User: The target is PTS lactose/cellobiose transporter subunit IIA from Gammaproteobacteria: MDNSEMEGLLIELITNAGEARSCAMQALYTARENKWQEVDECLRQAKQAVREAHKIQTRLIGMDEGEGKVKVTLITVHAQDHLMNALLCLDLAEEIIVLRKEIAVSQ

The starting binder is a nanobody, numbered sequentially along its chain: QVQLAESGGGLVQPGGSLRLSCSASGGYSSIDEMGWYRQAPGKQRELVASIRLVRDHSTNYADSVKGRFTISRDNVEKRVYLEMNNLKPEDTAVYYCNAETRFDEYWGQGTQVTVSS

Modelled complex:
């Protein structure tokens, strides 16, 4: 894999991670309005973006072969930071949405 | 790696009932959500019903099956069921079991449901 191809994969990883985080936050905003069907769609989109980003991460892990064959640079670390942040954001968003549903029912 | 196996499909008359079963092996504890999708010839695969296995255990149904289909789970046997009542010809499709983990999505091989007089 050449540098241009690697850079393209990392940009795609960042893009999908950003999409996942954006959709997770939109689910939270939508939940404030009790639009539960729209919340579910936002979460579905976030999860799909996570799966796309993870495919790229898995490809990179496979190419590394556990021996450091993939060169780690600041842009590589930056891409991983975006993915980890998106995963945490999605997990917390789902828990907060459960809480909002429980509050809505109890009122 | 999660492996899914469906059973319970078949031929049934309109108004009849079927019960689909999906067993999960190789990682059941990592599954966040399971469900059933269906695909009729010439149509896109569509969600039929899903059940969350974590958090609040909520269920979701397609509008076309609400009140007729019920999804349920058995964590001991690591199975998910779809009870299909009052079947209609438009329910004819291949039904696929689906499981979602944090990073992956898994599909069964599909089971044919045919509703015909």
């Amino acid at each position: 894999m050449d540098n241009s191809e690697m850079e393209g994969l990392l940009i795609e990883l960042i893009t999908n991670a950003g999409e996942a985080r954006s959709c997770a936050m939109q689910a939270l905003y939508t939940a404030r309005e009790n639009k539960w069907q729209e919340v579910d769609e936002c979460l579905r989109q976030a999860k799909q973006a996570v799966r796309e980003a993870h495919k790229i991460q898995t490809r990179l892990i496979g190419m590394d072969e556990g021996e450091g064959k993939v060169k780690v640079t600041l842009i590589t670390v930056h891409a991983q930071d975006h993915l980890m942040n998106a995963l945490l954001c999605l997990d917390l968003a789902e828990e907060i949405i459960v809480l909002r549903k429980e509050i809505a029912v109890s009122q | 790696q999660v492996q899914l196996a469906e059973s319970g499909g078949g031929l049934v008359q309109p108004g009849g009932s079927l019960r689909l079963s999906c067993s999960a092996s190789g990682g059941y504890s990592s599954i966040d959500e399971m469900g059933w999708y269906r695909q009729a010839p010439g149509k896109q695969r569509e969600l039929v019903a899903s059940i969350r296995l974590v958090r609040d255990h909520s269920t979701n149904y397609a509008d076309s099956v609400k009140g007729r289909f019920t999804i349920s789970r058995d964590n001991v046997e690591k199975r998910v069921y779809l009870e299909m009542n009052n079947l209609k010809p438009e329910d004819t499709a291949v039904y696929y079991c689906n499981a979602e983990t944090r990073f992956d999505e898994y599909w069964g091989q599909g089971t044919q449901v045919t509703v015909s007089s």

Where does it sit?

Reply: On a helical, highly charged surface. The binder's Glu33 (CDR1) and Glu100 (CDR3) form salt bridges with the target's Lys47 and Arg51, respectively. Its Arg55 (CDR2) pairs with target Glu94 and Glu95, and its Arg102 (CDR3) with Asp91. Its Phe103 (CDR3) rests against target Val50, His54 and Leu87. All structures and outcomes here are model predictions, so experiments might disagree.

User: Each step mutates the parent, the best binder so far. What does p.Arg52Tyr/p.Phe103Gln do?

Reply: It ranks far worse, with no reliable pose. Removing CDR2's Arg52 should ease repulsion from target Lys101, but polar Gln103 probably suits the largely hydrophobic Val50, His54 and Leu87 patch poorly. Neither mutation is isolated.

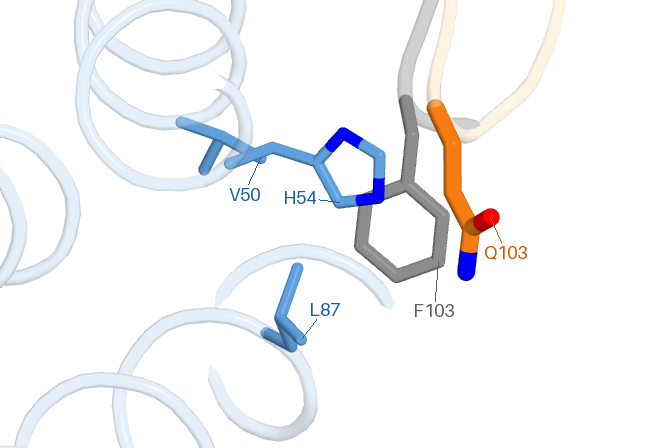
p.Phe103Gln beside Val50, His54 and Leu87, with the old side chain gray, the new orange and target residues blue. The close-ups each come from a single predicted structure, whose polar contacts are dashed; only those that persist from model to model count as bonds in the text.

User: And p.Phe103Leu/p.Glu105Tyr?

Reply: This underperforms badly in silico, and its placement is uncertain. Leucine stays hydrophobic but lacks the flat ring, while tyrosine removes a CDR3 acid lying against target Arg51. Either could matter.

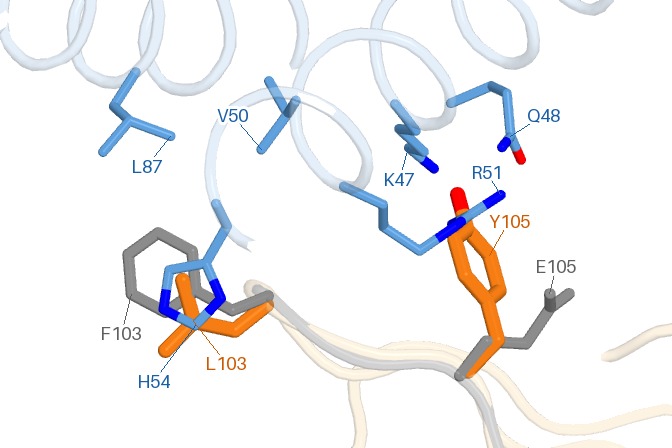
p.Phe103Leu/p.Glu105Tyr overlaid on the parent's pose, near target Val50, Arg51, His54 and Leu87.

User: What about p.Arg102Lys/p.Phe103Asn/p.Asp104Leu?

Reply: It ranks much worse and finds no dependable pose. Lysine keeps the charge that pairs with target Asp91, but asparagine replaces the ring with a small polar group, and leucine removes an acid grazing target Arg51.

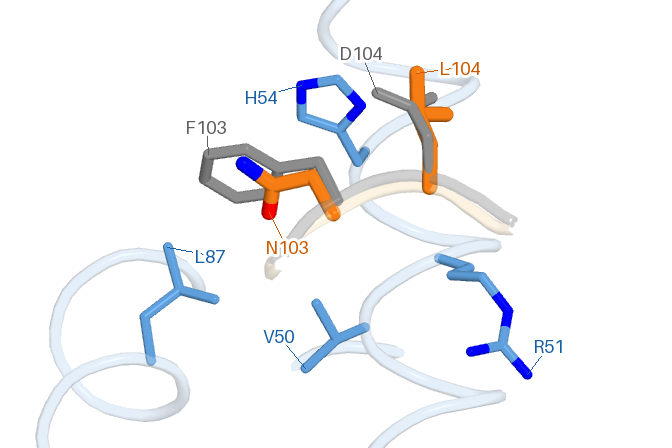
p.Phe103Asn/p.Asp104Leu overlaid on the parent's pose, near target Val50, Arg51, His54 and Leu87.

User: How does p.Glu33Val/p.Glu100Leu/p.Phe103Ile fare?

Reply: It is predicted to bind far more weakly. The acids paired with target Lys47 and Arg51 disappear along with the ring, and no trustworthy pose shows which loss matters.

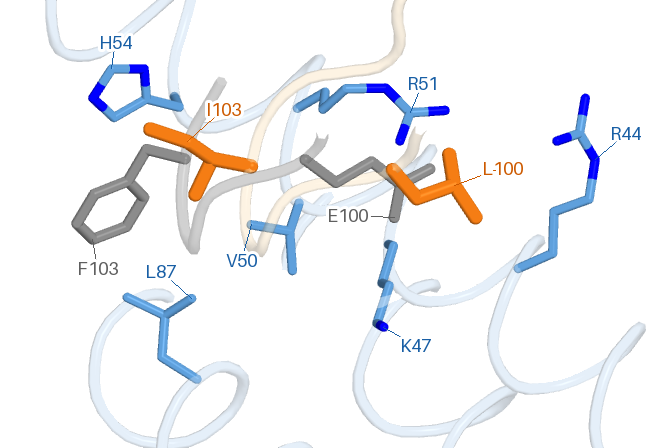
p.Glu100Leu/p.Phe103Ile near target Lys47, Val50, Arg51, His54 and Leu87.

User: And p.Arg55Thr/p.Arg102Lys/p.Phe103Leu?

Reply: It ranks worse, without a settled pose. Short, neutral threonine cannot form salt bridges with target Glu94 and Glu95, though the CDR3 mutations may contribute too.

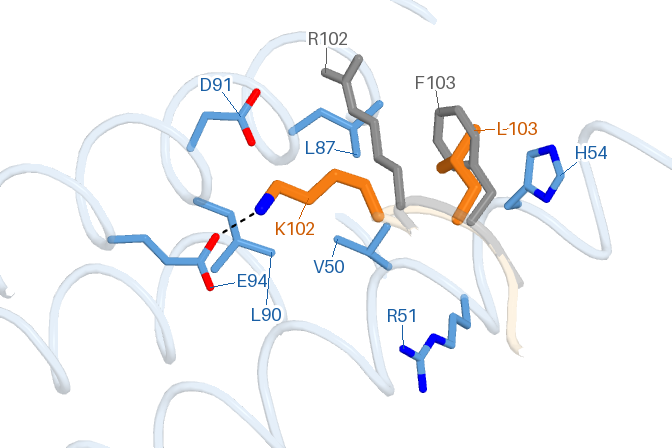
p.Arg102Lys/p.Phe103Leu near target Val50, His54, Leu87 and Asp91.

User: What happens with p.Ser29Lys/p.Val54Thr?

Reply: The ranking hardly moves. These positions, in CDR1 and CDR2 respectively, make no lasting target contact before or after.

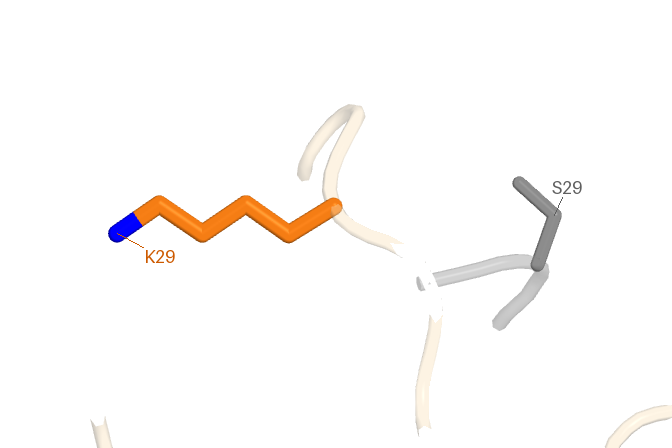
p.Ser29Lys, with the parent overlaid on the new pose and no target residue close enough to draw.

User: And p.Glu33Gln/p.Glu100Gln/p.Glu105Thr?

Reply: The variant underperforms in silico, and its position is unclear. It neutralizes acids facing target Lys47 and Arg51. Glutamine preserves glutamate's size, suggesting that some negative charge helps here, without showing where.

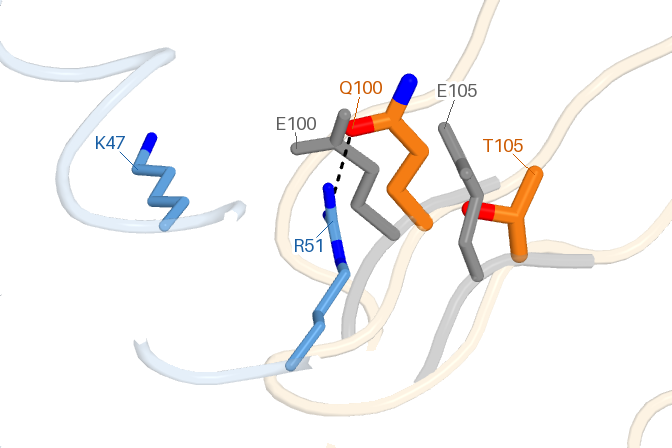
p.Glu100Gln/p.Glu105Thr near target Lys47 and Arg51.

User: What about p.Asp56Glu/p.Phe103Leu/p.Glu105Lys?

Reply: It ranks far worse, with no convincing placement. The CDR2 acid against target Val98 lengthens, the ring goes, and Lys105 may repel target Arg51. Their effects cannot be separated.

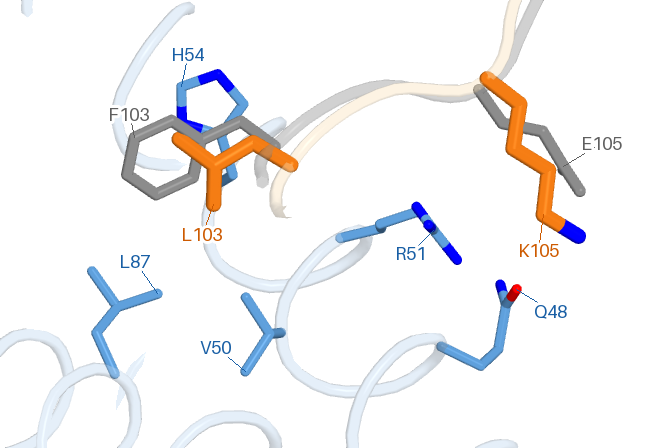
p.Phe103Leu/p.Glu105Lys near target Val50, Arg51, His54 and Leu87.

User: And p.Glu33Leu/p.Arg55Asn?

Reply: Binding is predicted to be weaker, and the pose is doubtful. Phe103 remains, but the binder loses charged partners for target Lys47, Glu94 and Glu95, a plausible cause.

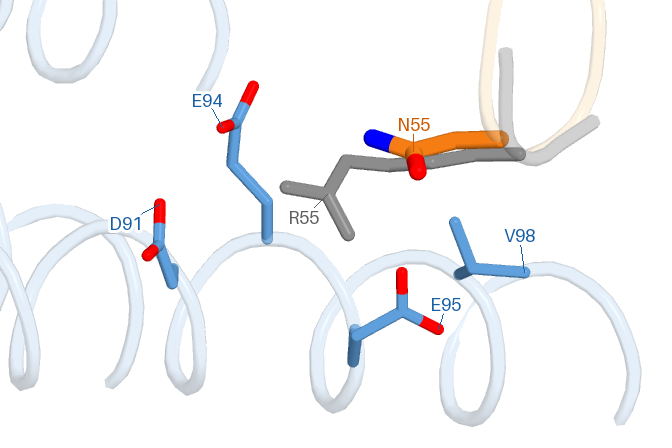
p.Arg55Asn near target Asp91, Glu94, Glu95 and Val98.

User: What does p.Asp56Trp do?

Reply: It is predicted to bind more tightly and becomes the parent. Aspartate lay against only target Val98. Tryptophan spreads across Leu43, Glu94, Ile97, Val98 and Lys101 and hydrogen-bonds to Asp40. Its broad ring probably covers nonpolar surface that a small acid leaves exposed. The binder's Arg52 also gains a salt bridge to Glu94, and its Ser58 a hydrogen bond to Asp40.

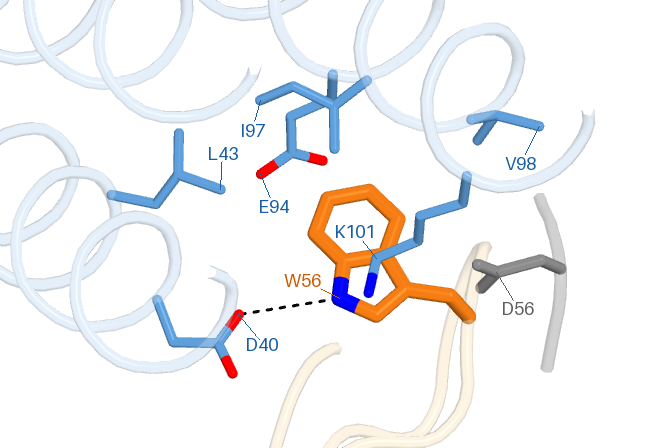
p.Asp56Trp among target Asp40, Leu43, Glu94, Ile97, Val98 and Lys101.

User: How about p.Tyr28Phe/p.Arg55Lys?

Reply: This outperforms the parent in silico, so both mutations carry forward. Lysine keeps arginine's salt bridges to target Glu94 and Glu95 but loses its contact with Val98. Position 28, in CDR1, has no steady target contact either way. The contacts do not explain the gain.

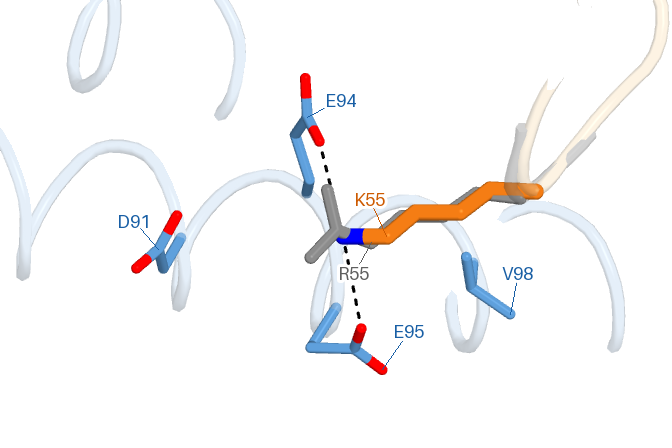
p.Arg55Lys near target Asp91, Glu94, Glu95 and Val98.

User: And p.Ser50Pro/p.Arg52Gln/p.Glu100Arg?

Reply: It ranks much worse and lacks a credible pose. Gln52 cannot keep the salt bridge to target Glu94, and Arg100 puts like charge where glutamate paired with target Arg51. Proline, replacing a serine that brushes target Arg44, may also distort CDR2.

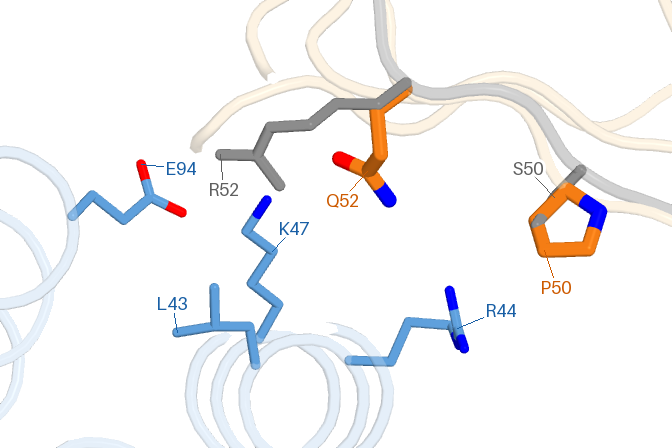
p.Ser50Pro/p.Arg52Gln overlaid on the parent's pose, near target Leu43, Arg44, Lys47 and Glu94.

User: What about p.Asp32Glu/p.Glu100Gly/p.Thr101Ala?

Reply: It ranks better and is the new parent. In CDR1, the longer Glu32 forms a salt bridge with target Lys47, where aspartate had no steady contact. Gly100 gives up the salt bridge and packing with target Arg51, but the backbones of Ala101 and Asp104, which previously grazed that arginine, hydrogen-bond to it. Smaller side chains may let CDR3 settle closer.

The binder's Ser50 also gains a hydrogen bond to target Arg44, while framework Asn60 trades packing against Arg44 for a hydrogen bond to Asp40. No single mutation can take the credit.

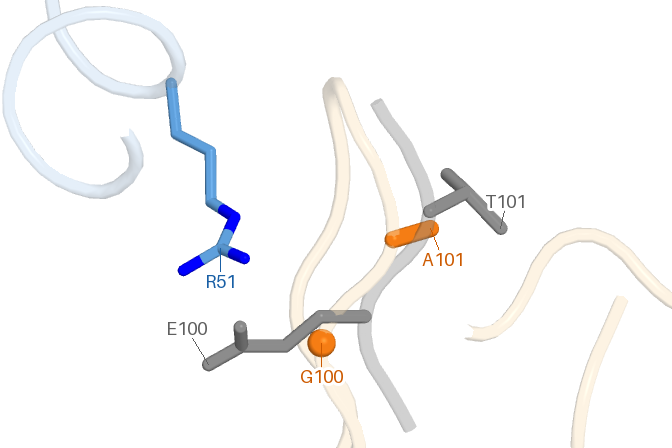
p.Glu100Gly/p.Thr101Ala beside target Arg51.

User: And p.Ser30Gly/p.Thr59Ile?

Reply: It ranks about the same, so the parent stays. Position 30, in CDR1, remains out of steady contact, and position 59, in CDR2, loses only a faint touch on target Gln37.

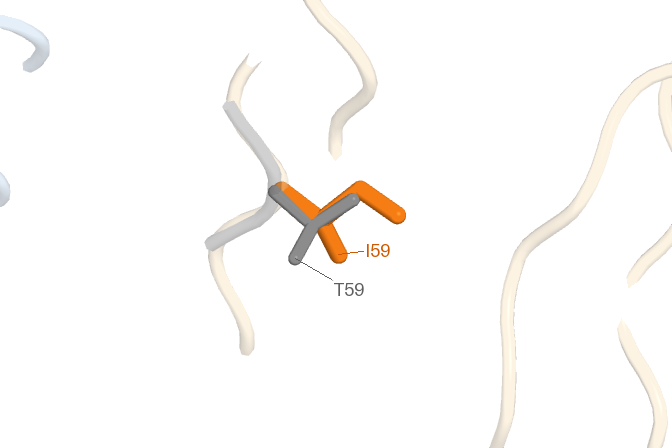
p.Thr59Ile, with no target residue close enough to draw.

User: What does p.Ser30Gly/p.Val54Ile do?

Reply: Predicted binding is essentially unchanged. The larger Ile54 just reaches target Lys47 and Glu94. The binder's Asn60 packs against target Gln37 and its Lys66 hydrogen-bonds there, with no evident benefit.

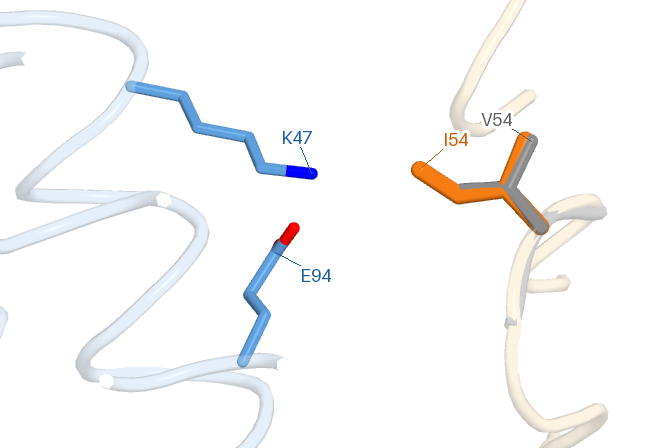
p.Val54Ile near target Lys47 and Glu94.

User: And p.Val54Ile/p.Thr59Ile?

Reply: It performs like the parent in silico. Ile54 skims target Lys47 and Glu94 while Ile59 leaves Gln37, contacts probably too light to matter.

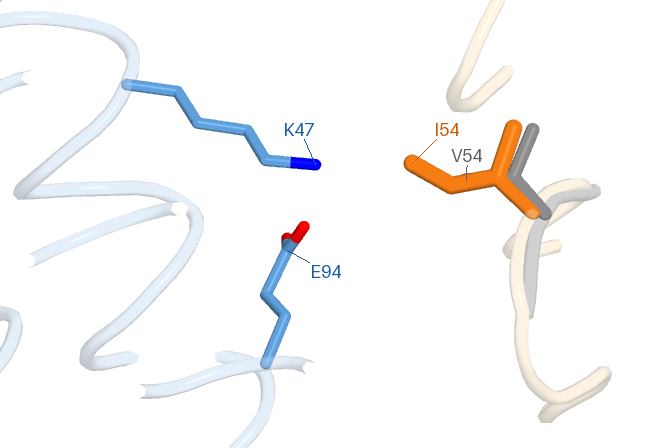
p.Val54Ile beside target Lys47 and Glu94.

User: How about p.Ser29Lys/p.Val54Ile?

Reply: It ranks level with the parent, which is retained. Lys29 finds no target partner, Ile54 makes the same glancing contacts, and binder Asn60 and Lys66 again meet target Gln37.

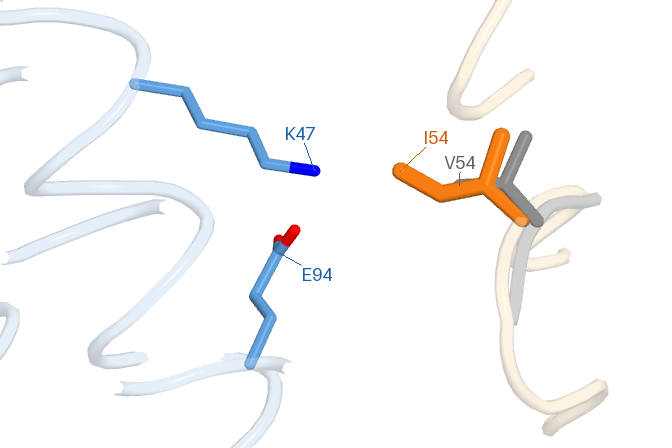
p.Val54Ile with target Lys47 and Glu94.

User: And p.Arg52Lys/p.Phe103Trp?

Reply: It underperforms by a wide margin in silico. Yet Lys52, like arginine, pairs with target Glu94 and sits near Lys47, and Trp103 still covers Val50, His54 and Leu87. The contacts leave the drop unexplained, and either mutation could be responsible.

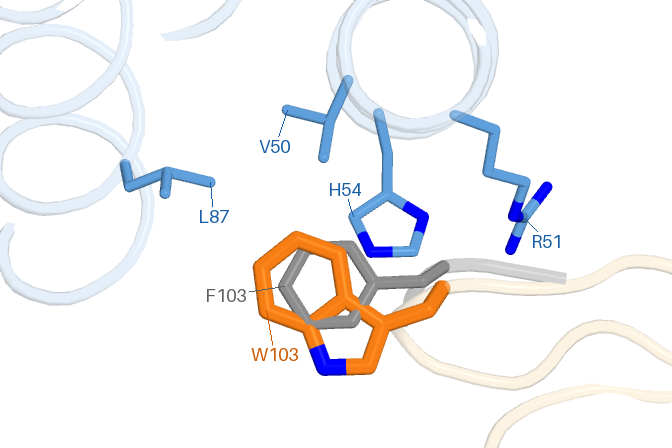
p.Phe103Trp near target Val50, Arg51, His54 and Leu87.

User: Which design ranks best overall?

Reply: The one carrying p.Tyr28Phe/p.Asp32Glu/p.Arg55Lys/p.Asp56Trp/p.Glu100Gly/p.Thr101Ala. It ranks far better than the start, and its predicted interface is confident.

Its sequence is: QVQLAESGGGLVQPGGSLRLSCSASGGFSSIEEMGWYRQAPGKQRELVASIRLVKWHSTNYADSVKGRFTISRDNVEKRVYLEMNNLKPEDTAVYYCNAGARFDEYWGQGTQVTVSS

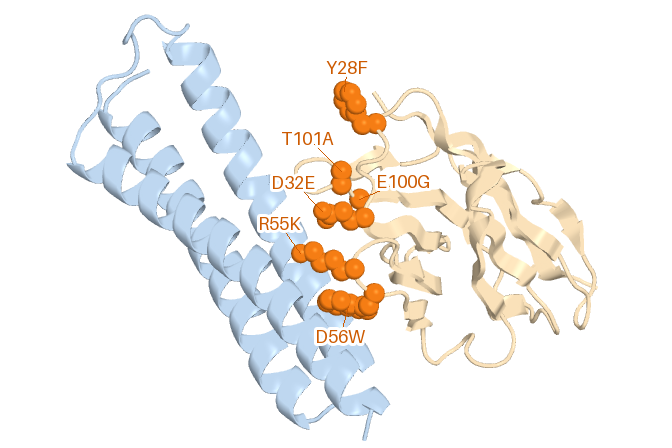
The final complex, with the target pale blue, the binder pale orange and side chains that differ from the start as orange spheres.

User: What does this target want from a binder?

Reply: The predictions favor two aromatic anchors amid complementary charges. Trp56, covering target Leu43, Ile97 and Val98, is the only gain traced to a single mutation. Phe103 covers Val50, His54 and Leu87. Every variant replacing it ranks worse, though each carries other mutations.

They also favor positive side chains at binder positions 52, 55 and 102, facing target Glu94, Glu95 and Asp91, and glutamates at 32 and 33, which in the final design face Lys47 and Arg44, respectively. Binder Ser50 hydrogen-bonds to Arg44, and Ser58 and Asn60 to Asp40. Target Arg51 need not have a salt bridge, since the design with small residues at 100 and 101 engages it through the CDR3 backbone.

The predictions argue against stripping several charges together, placing positive residues beside Arg51, or assuming that similar side chains can replace Arg52 and Phe103. The mutations tried at binder positions 29, 30, 54 and 59 make little difference.